# Side-chain swaps in a minibinder against a head decoration protein

The starting design was a 91-residue helical minibinder directed at a head decoration protein from Eubacteriales.

Target sequence: MSFIGAAQRGQAYAPGWFLANNGDCTRETRQIARAGAETGENGRKYVKTGTVYPANDETAEGVVYENVDVTTGDMPGSVVTKGEVYEDRLPVAITEAAKTALTGKGFTFKAAPAVTRPY

Starting binder: SNEEIKKAMREQFNEYRDVMYEFARSYVRMRLRENGEPDNYYYISEMVRRALDYIRRRYFKHLRKNNGKPLDFDQFMLFMQDEMEEFFEQQ

Computed backbone of the complex, before any changes:
């Protein structure tokens, strides 16, 4: 059994945690492929929030906004197609090829600020 | 005053309404599926309503302790993450 703390689970479930300005982005519906999706601990397959879409390479068109359960097959999902991204909040490091492709489509990338709990 | 705090909270929640709802719905759906519980539209909607009510109550308490000073967006999203976990721990 692995220990999964509130911060780890919250980040894994938080749509758009990778966005620097969630209110200033463009999102569109795209078909999210089951092929290549990882199996979670409960046997379900997910494409995670922050996954580069459709692939983490020069074909990149956007970033998956929220987790998409593809256990039963390809599923429609929300994809950010323009916006400001905290690249160090992505679940898999974005490749230079993908970053270049997305920058050409209106994305900007930056490092996430340190955030502490004032509560 | 409590009324001033409630007003400030409403204004902030109006600004964050879509993000709050989308976060709560995403979290509820994932948590129910991970637990093997029903994930139909009606059940998810009811859990989201309950979760957001819990979040509102918790944020009000936070604001009272902080003289009405709101969290910024990144801090608020972290607050949402923590409080959603607490909500499910109490279910």
């Amino acid at each position: 059994m692995s220990f999964i703390g509130a911060a780890q689970r919250g980040q894994a479930y938080a749509p758009g945690w990778f966005l620097a300005n969630n209110g200033d982005c463009t999102r569109e519906t795209r078909q999210i492929a089951r092929a290549g999706a990882e199996t979670g601990e409960n046997g379900r397959k997910y494409v995670k929030t922050g996954t580069v879409y459709p692939a983490n390479d020069e074909t990149a068109e956007g970033v998956v906004y929220e987790n998409v359960d593809v256990t039963t097959g390809d599923m429609p999902g929300s994809v950010v197609t323009k916006g400001e991204v905290y690249e160090d909040r992505l679940p898999v490091a974005i490749t230079e090829a993908a970053k270049t492709a997305l920058t050409g489509k209106g994305f900007t990338f930056k490092a996430a600020p340190a955030v502490t709990r004032p509560y | 005053s409590n009324e001033e705090i409630k007003k400030a909270m409403r204004e902030q929640f109006n600004e964050y309404r879509d993000v709050m709802y989308e976060f709560a719905r995403s979290y509820v759906r994932m948590r129910l599926r991970e637990n093997g519980e029903p994930d139909n539209y009606y059940y998810i909607s009811e859990m989201v309503r309950r979760a957001l009510d819990y979040i509102r109550r918790r944020y009000f308490k936070h604001l009272r302790k902080n003289n009405g000073k709101p969290l910024d967006f990144d801090q608020f999203m972290l607050f949402m993450q923590d409080e959603m976990e607490e909500f499910f721990e109490q279910q």

Every structure and binding outcome here was predicted, and none was measured.

The binder lay mainly against target loops. Its first helix placed F23 on target A14 and P15, and paired E22 with target R27. Its third helix and the preceding loop met target W17 and the C-terminal tail, where binder L71, L78, F79 and D82 surrounded Y119.

Each mutant was compared with the best design so far, called the reference. Swaps were carried forward only when a mutant became the reference.

## R to K at position 31 and Q to E at position 75

This pair gave a predicted gain and became the reference. In the first helix, R31 had packed on target Y13 and on R9, a like charge, whereas K31 made no steady contact. In the third helix, E75 kept the contact with target P118. Reduced repulsion may have helped, although neither swap was tested alone.

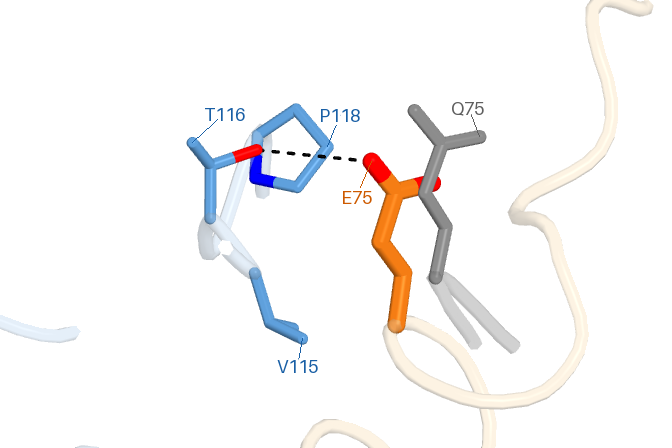
Q to E at position 75 beside target V115, T116 and P118, with the old side chain gray, the new one orange and target residues blue. In every panel, a dashed line is a polar contact in that particular model; the text follows the consensus of the predictions, so the two can differ.

## V to W at position 19, A to I at position 51 and E to Q at position 75

The mutant ranked lower. V19 had only grazed the target, while W19 hydrogen-bonded to the backbone of target P15, and binder E22 lost its packing on target Y65. Position 51 remained without steady contact, and Q75 still met target P118. The new hydrogen bond was evidently insufficient in this combination.

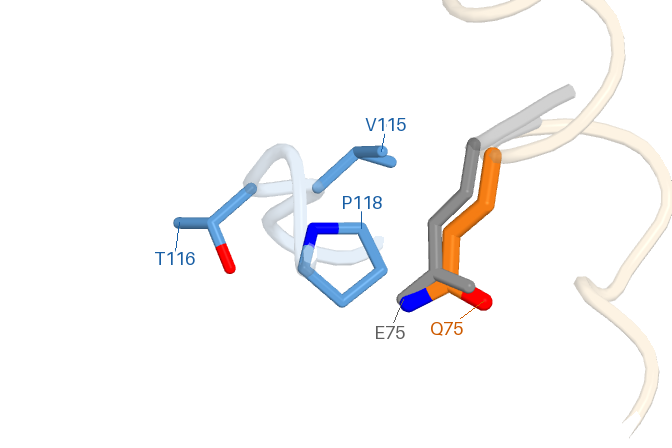
E to Q at position 75 with target V115, T116 and P118.

## F to M at position 23, L to V at position 71 and Q to L at position 81

A large predicted loss followed, with no reliable binding pose. Binder F23 had covered target Y13 to P15, L71 had rested on the tail, and Q81 had hydrogen-bonded to the target Y13 backbone. Losing a ring, a length of hydrophobic chain or an amide could each have contributed.

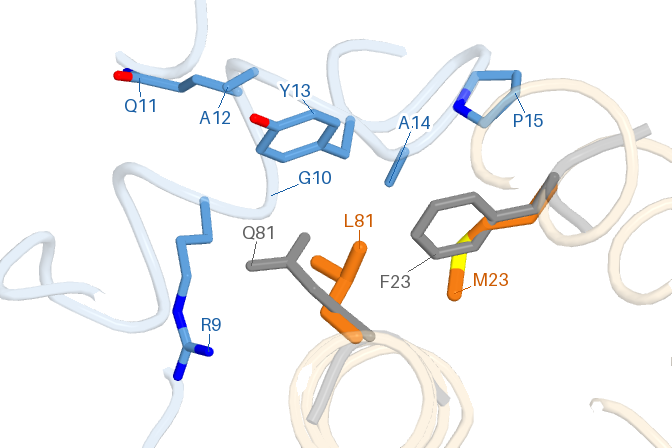
Q to L at position 81 and F to M at position 23, with target R9 through P15.

## L to F at position 71, F to Y at position 73 and L to D at position 78

These swaps ranked far lower and left the pose uncertain. Binder L78 had packed on target A12, W17 and R117, so aspartate plausibly put a charge where a hydrocarbon was needed. The added bulk at position 71 could also have mattered, while F73 had only brushed target N22.

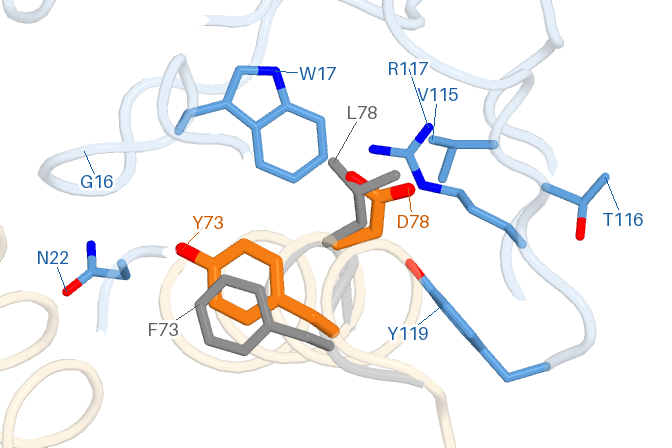
L to D at position 78 and F to Y at position 73, laid onto the earlier pose, near target W17, N22, R117 and Y119.

## E to Q at position 22, M to I at position 30 and E to P at position 34

The result was a predicted loss. Q22 retained the hydrogen bond to target Y65 but gave up the salt bridge to R27. I30 packed more widely than methionine, against target Y13, Y46 and N67, while P34 loosened the contact with target N42. The missing charge, or proline disturbing the helix end, may have outweighed the new packing.

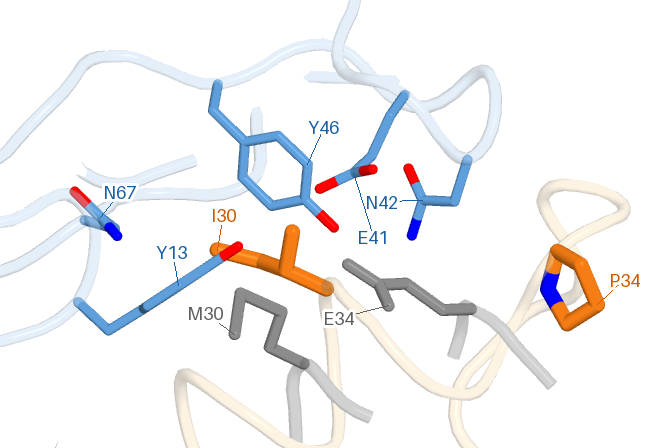
M to I at position 30 and E to P at position 34, with target Y13, N42, Y46 and N67.

## Q to M at position 81

This single swap ranked lower. Methionine packed on target G10, Q11 and W17 instead of A12 and Y13, and could not reproduce glutamine's hydrogen bond to the Y13 backbone. Binder E85 also lost its bond to that tyrosine, although E34 gained one. The exposed target backbone probably suited a polar partner.

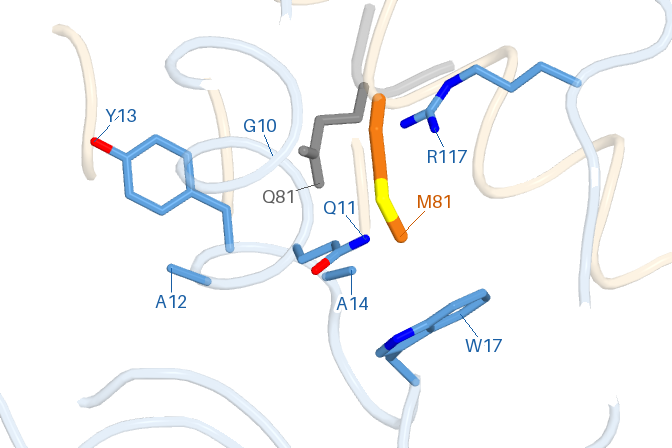
Q to M at position 81 with target G10 through A14 and W17.

## E to K at position 22

The predicted loss was large. Glutamate had formed a salt bridge with target R27 and a hydrogen bond with Y65. Lysine kept neither and placed a positive charge beside the arginine, apparently turning attraction into repulsion.

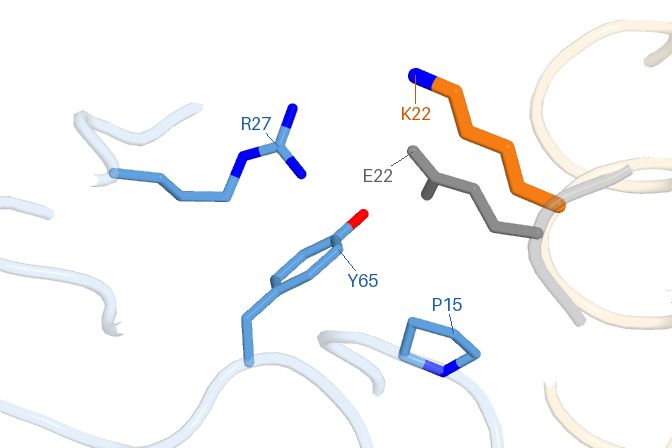
E to K at position 22 with target P15, R27 and Y65.

## V to H at position 19

Histidine brought a predicted gain, and this mutant became the reference. Valine had made only glancing contacts with target P15, N22 and Y65, whereas H19 packed on N22 and hydrogen-bonded to it. A compact polar ring seemed to fit this loop, where tryptophan had bonded to P15 instead.

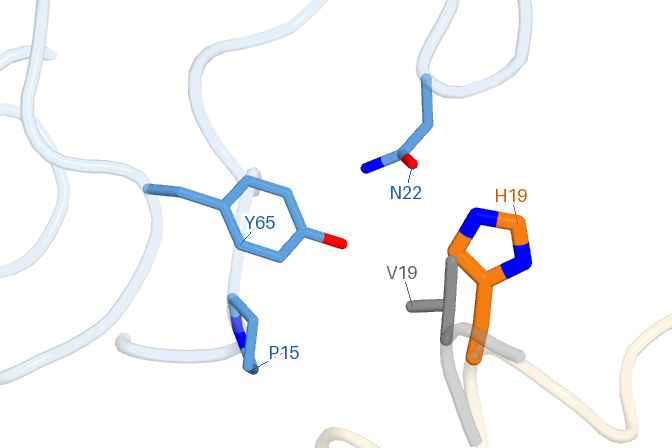
V to H at position 19 with target P15, N22 and Y65.

## E to H at position 22, K to R at position 31 and E to D at position 89

Together these ranked lower. H22 packed on target Y65 but lost the hydrogen bond and salt bridge, and R31 again approached target R9. D89 lost a faint contact with target M1. The poorer charge pairing offered a likely explanation, even though binder D18 now bridged to target R27.

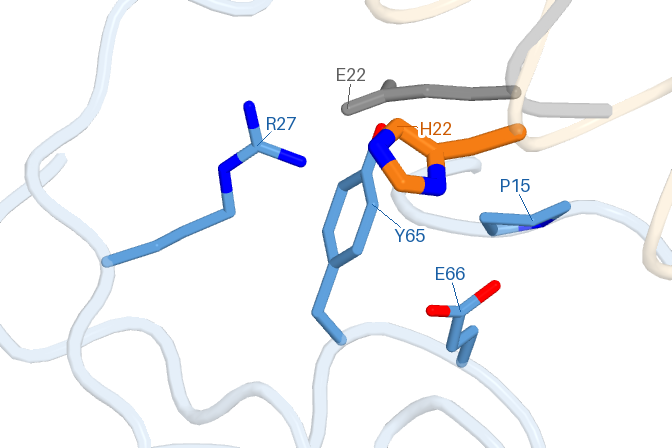
E to H at position 22 with target P15, R27, Y65 and E66.

## L to I at position 71 and F to E at position 79

The pair produced a large predicted loss and no dependable pose. Both original residues had packed on target Y119. Replacing a ring with a carboxylate was the harsher change, but the altered branching at position 71 could not be excluded.

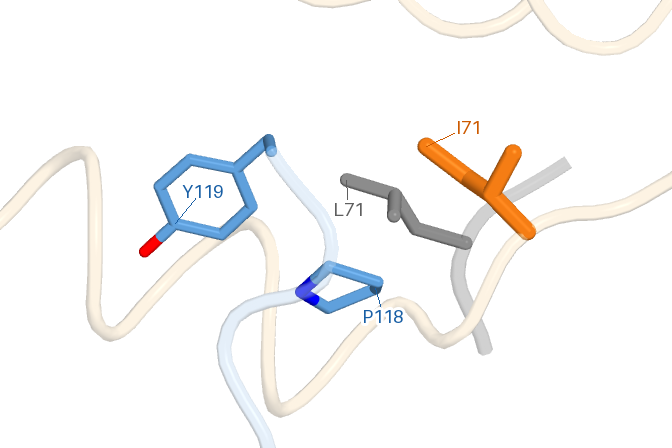
L to I at position 71, laid onto the earlier pose, with target P118 and Y119.

## F to I at position 79

This mutant ranked far lower and could not be placed with confidence. F79 had packed on target Y119 and hydrogen-bonded to it through the binder backbone. Since isoleucine is also hydrophobic, the position appeared to need the reach or flat face of an aromatic ring.

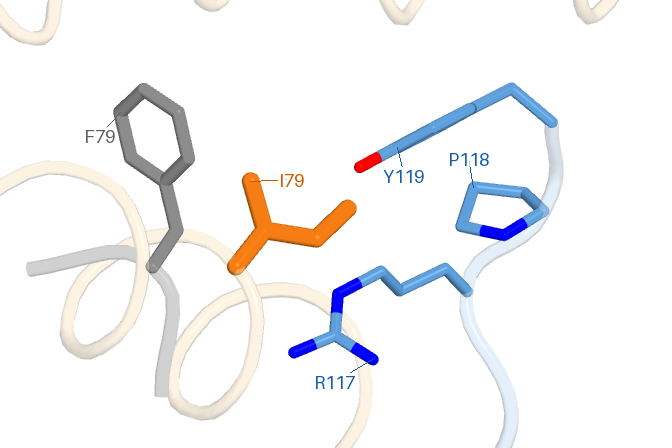
F to I at position 79 with target R117, P118 and Y119.

## Y to S at position 27, M to N at position 30 and F to V at position 79

A large predicted loss resulted, with the pose unresolved. Binder Y27 had packed on target Y13, and M30 on target F3 and Y46. Smaller polar residues may have weakened that packing, but removing the ring at position 79 could have sufficed, as it had with isoleucine.

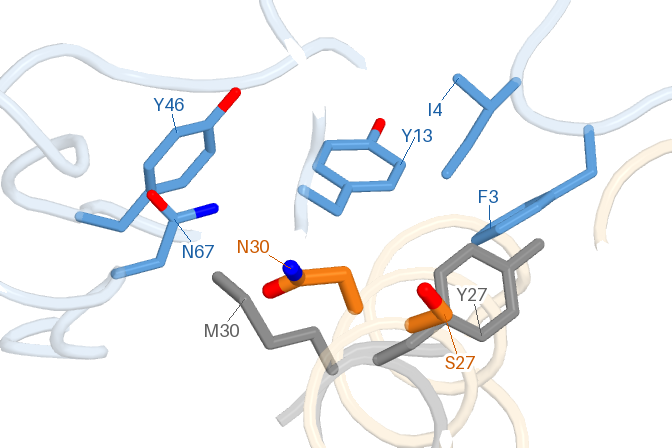
M to N at position 30 and Y to S at position 27, with target F3, I4, Y13 and Y46.

## D to K at position 18, Y to T at position 27 and H to Y at position 62

The combination ranked higher and became the reference. Y62, in the second helix, packed on target Y119 as histidine had, perhaps offering a broader surface. However, K18 introduced a like charge near target R27, and T27 gave up most of the packing on target Y13. The contacts did not clearly explain the gain, and no swap could be credited individually.

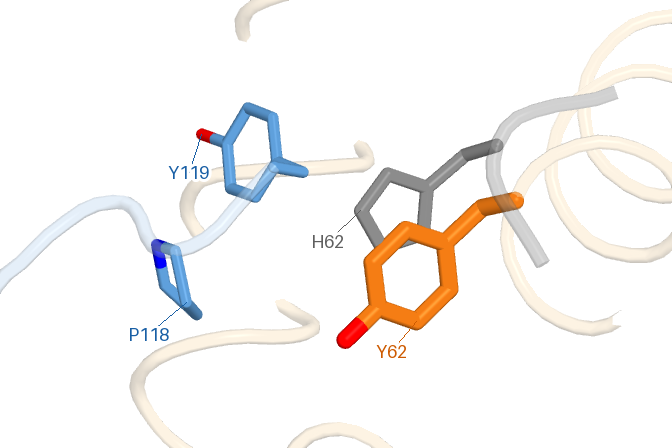
H to Y at position 62 with target P118 and Y119.

## F to Y at position 79

The ranking was essentially unchanged, so phenylalanine was retained. Tyrosine preserved both the packing and the backbone hydrogen bond to target Y119, supporting the inference that the ring mattered.

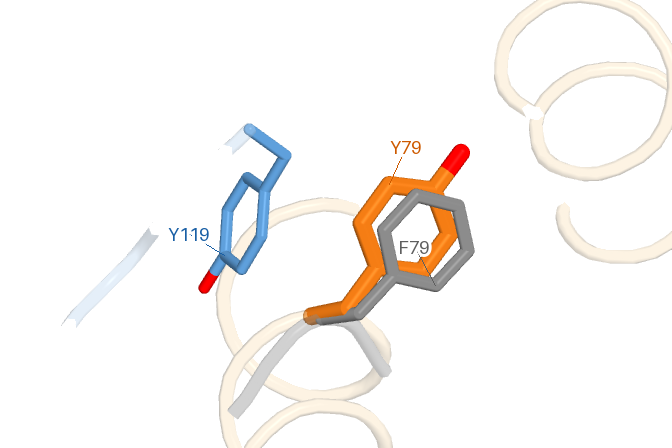
F to Y at position 79 with target Y119.

## F to W at position 23 and Y to M at position 62

These swaps led to a large predicted loss. W23 still met target A14 and P15 but no longer Y13, while M62 stayed on target Y119 without an aromatic face. Either an oversized ring or poorer packing on the tail could have been responsible.

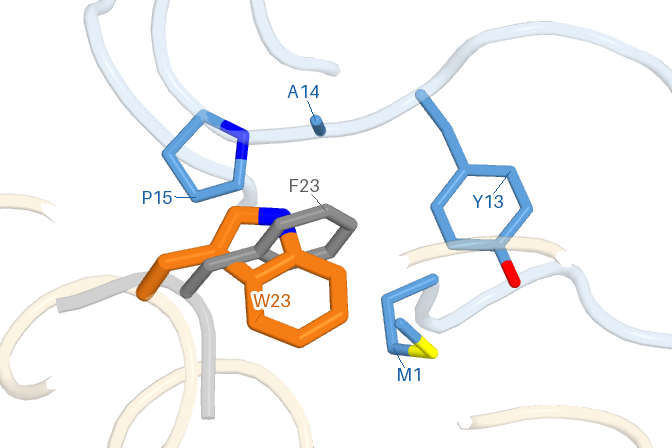
F to W at position 23 with target M1, Y13, A14 and P15.

## E to R at position 22, S to E at position 26 and F to I at position 79

The mutant ranked far lower, with no credible pose. It reversed the charge facing target R27 and repeated the isoleucine swap that had been costly alone. Binder S26 had lain lightly against target P15 and E66, so glutamate might have added repulsion, though its effect could not be separated.

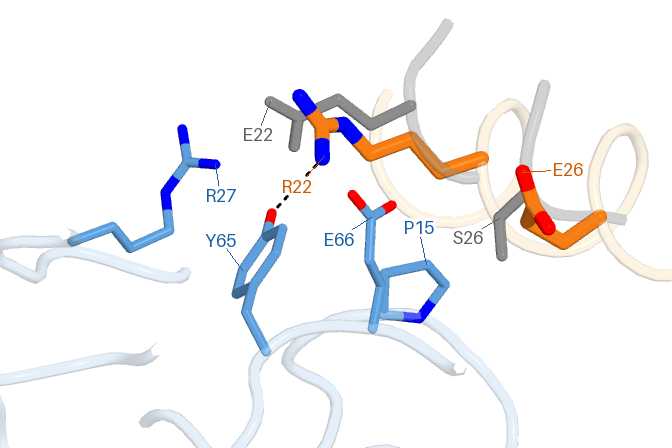
E to R at position 22 and S to E at position 26, with target P15, R27, Y65 and E66.

## K to E at position 31, E to G at position 34 and F to D at position 73

Here the predicted loss was large. K31 had by now formed a hydrogen bond to the target S2 backbone, which E31 lacked despite still packing on F3. G34 lost the backbone bond to target N42, and D73 lost the packing on target N22. Several peripheral contacts thus disappeared together, possibly with a cumulative cost.

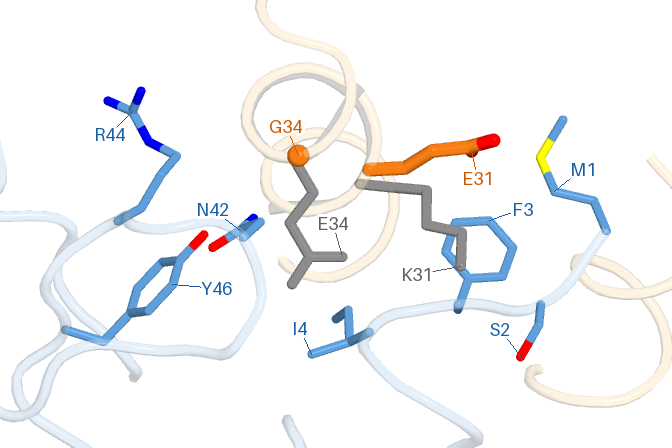
K to E at position 31 and E to G at position 34, with target M1 through I4, N42 and R44.

## The resulting design

The best design carried K18, H19, T27, K31, Y62 and E75. It ranked far higher than the start, with a confidently predicted interface.

Final binder: SNEEIKKAMREQFNEYRKHMYEFARSTVRMKLRENGEPDNYYYISEMVRRALDYIRRRYFKYLRKNNGKPLDFDEFMLFMQDEMEEFFEQQ

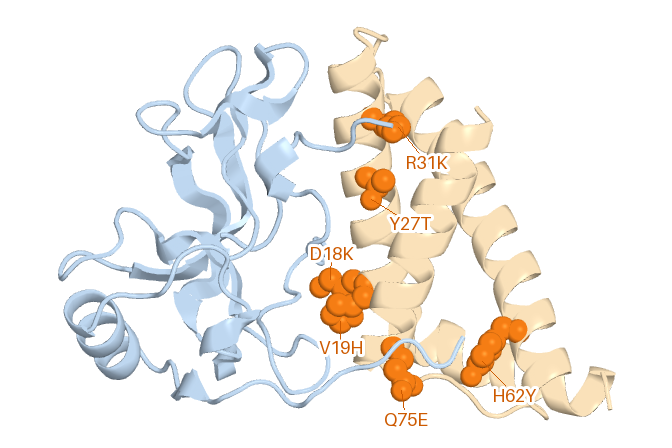
The final complex, with the target pale blue, the binder pale orange and side chains differing from the start as orange spheres.

## What the predictions favored

Single swaps gave the clearest guidance. The predictions favored an aromatic ring, F or Y, at binder position 79 against target Y119, and glutamate at position 22 against target R27 and Y65. They also preferred hydrogen-bonding side chains at positions 19 and 81, specifically histidine beside target N22 and glutamine beside the target Y13 backbone.

Combined swaps suggested, less firmly, keeping binder F23 on target Y13 to P15, and Y62, L71 and L78 around the tail. The salt bridges from binder D74 and D82 to target R89 and R117 appeared in both the starting and final designs but were never tested.

The main changes to avoid were a positive charge at position 22, loss of the ring at position 79, and a nonpolar replacement for Q81.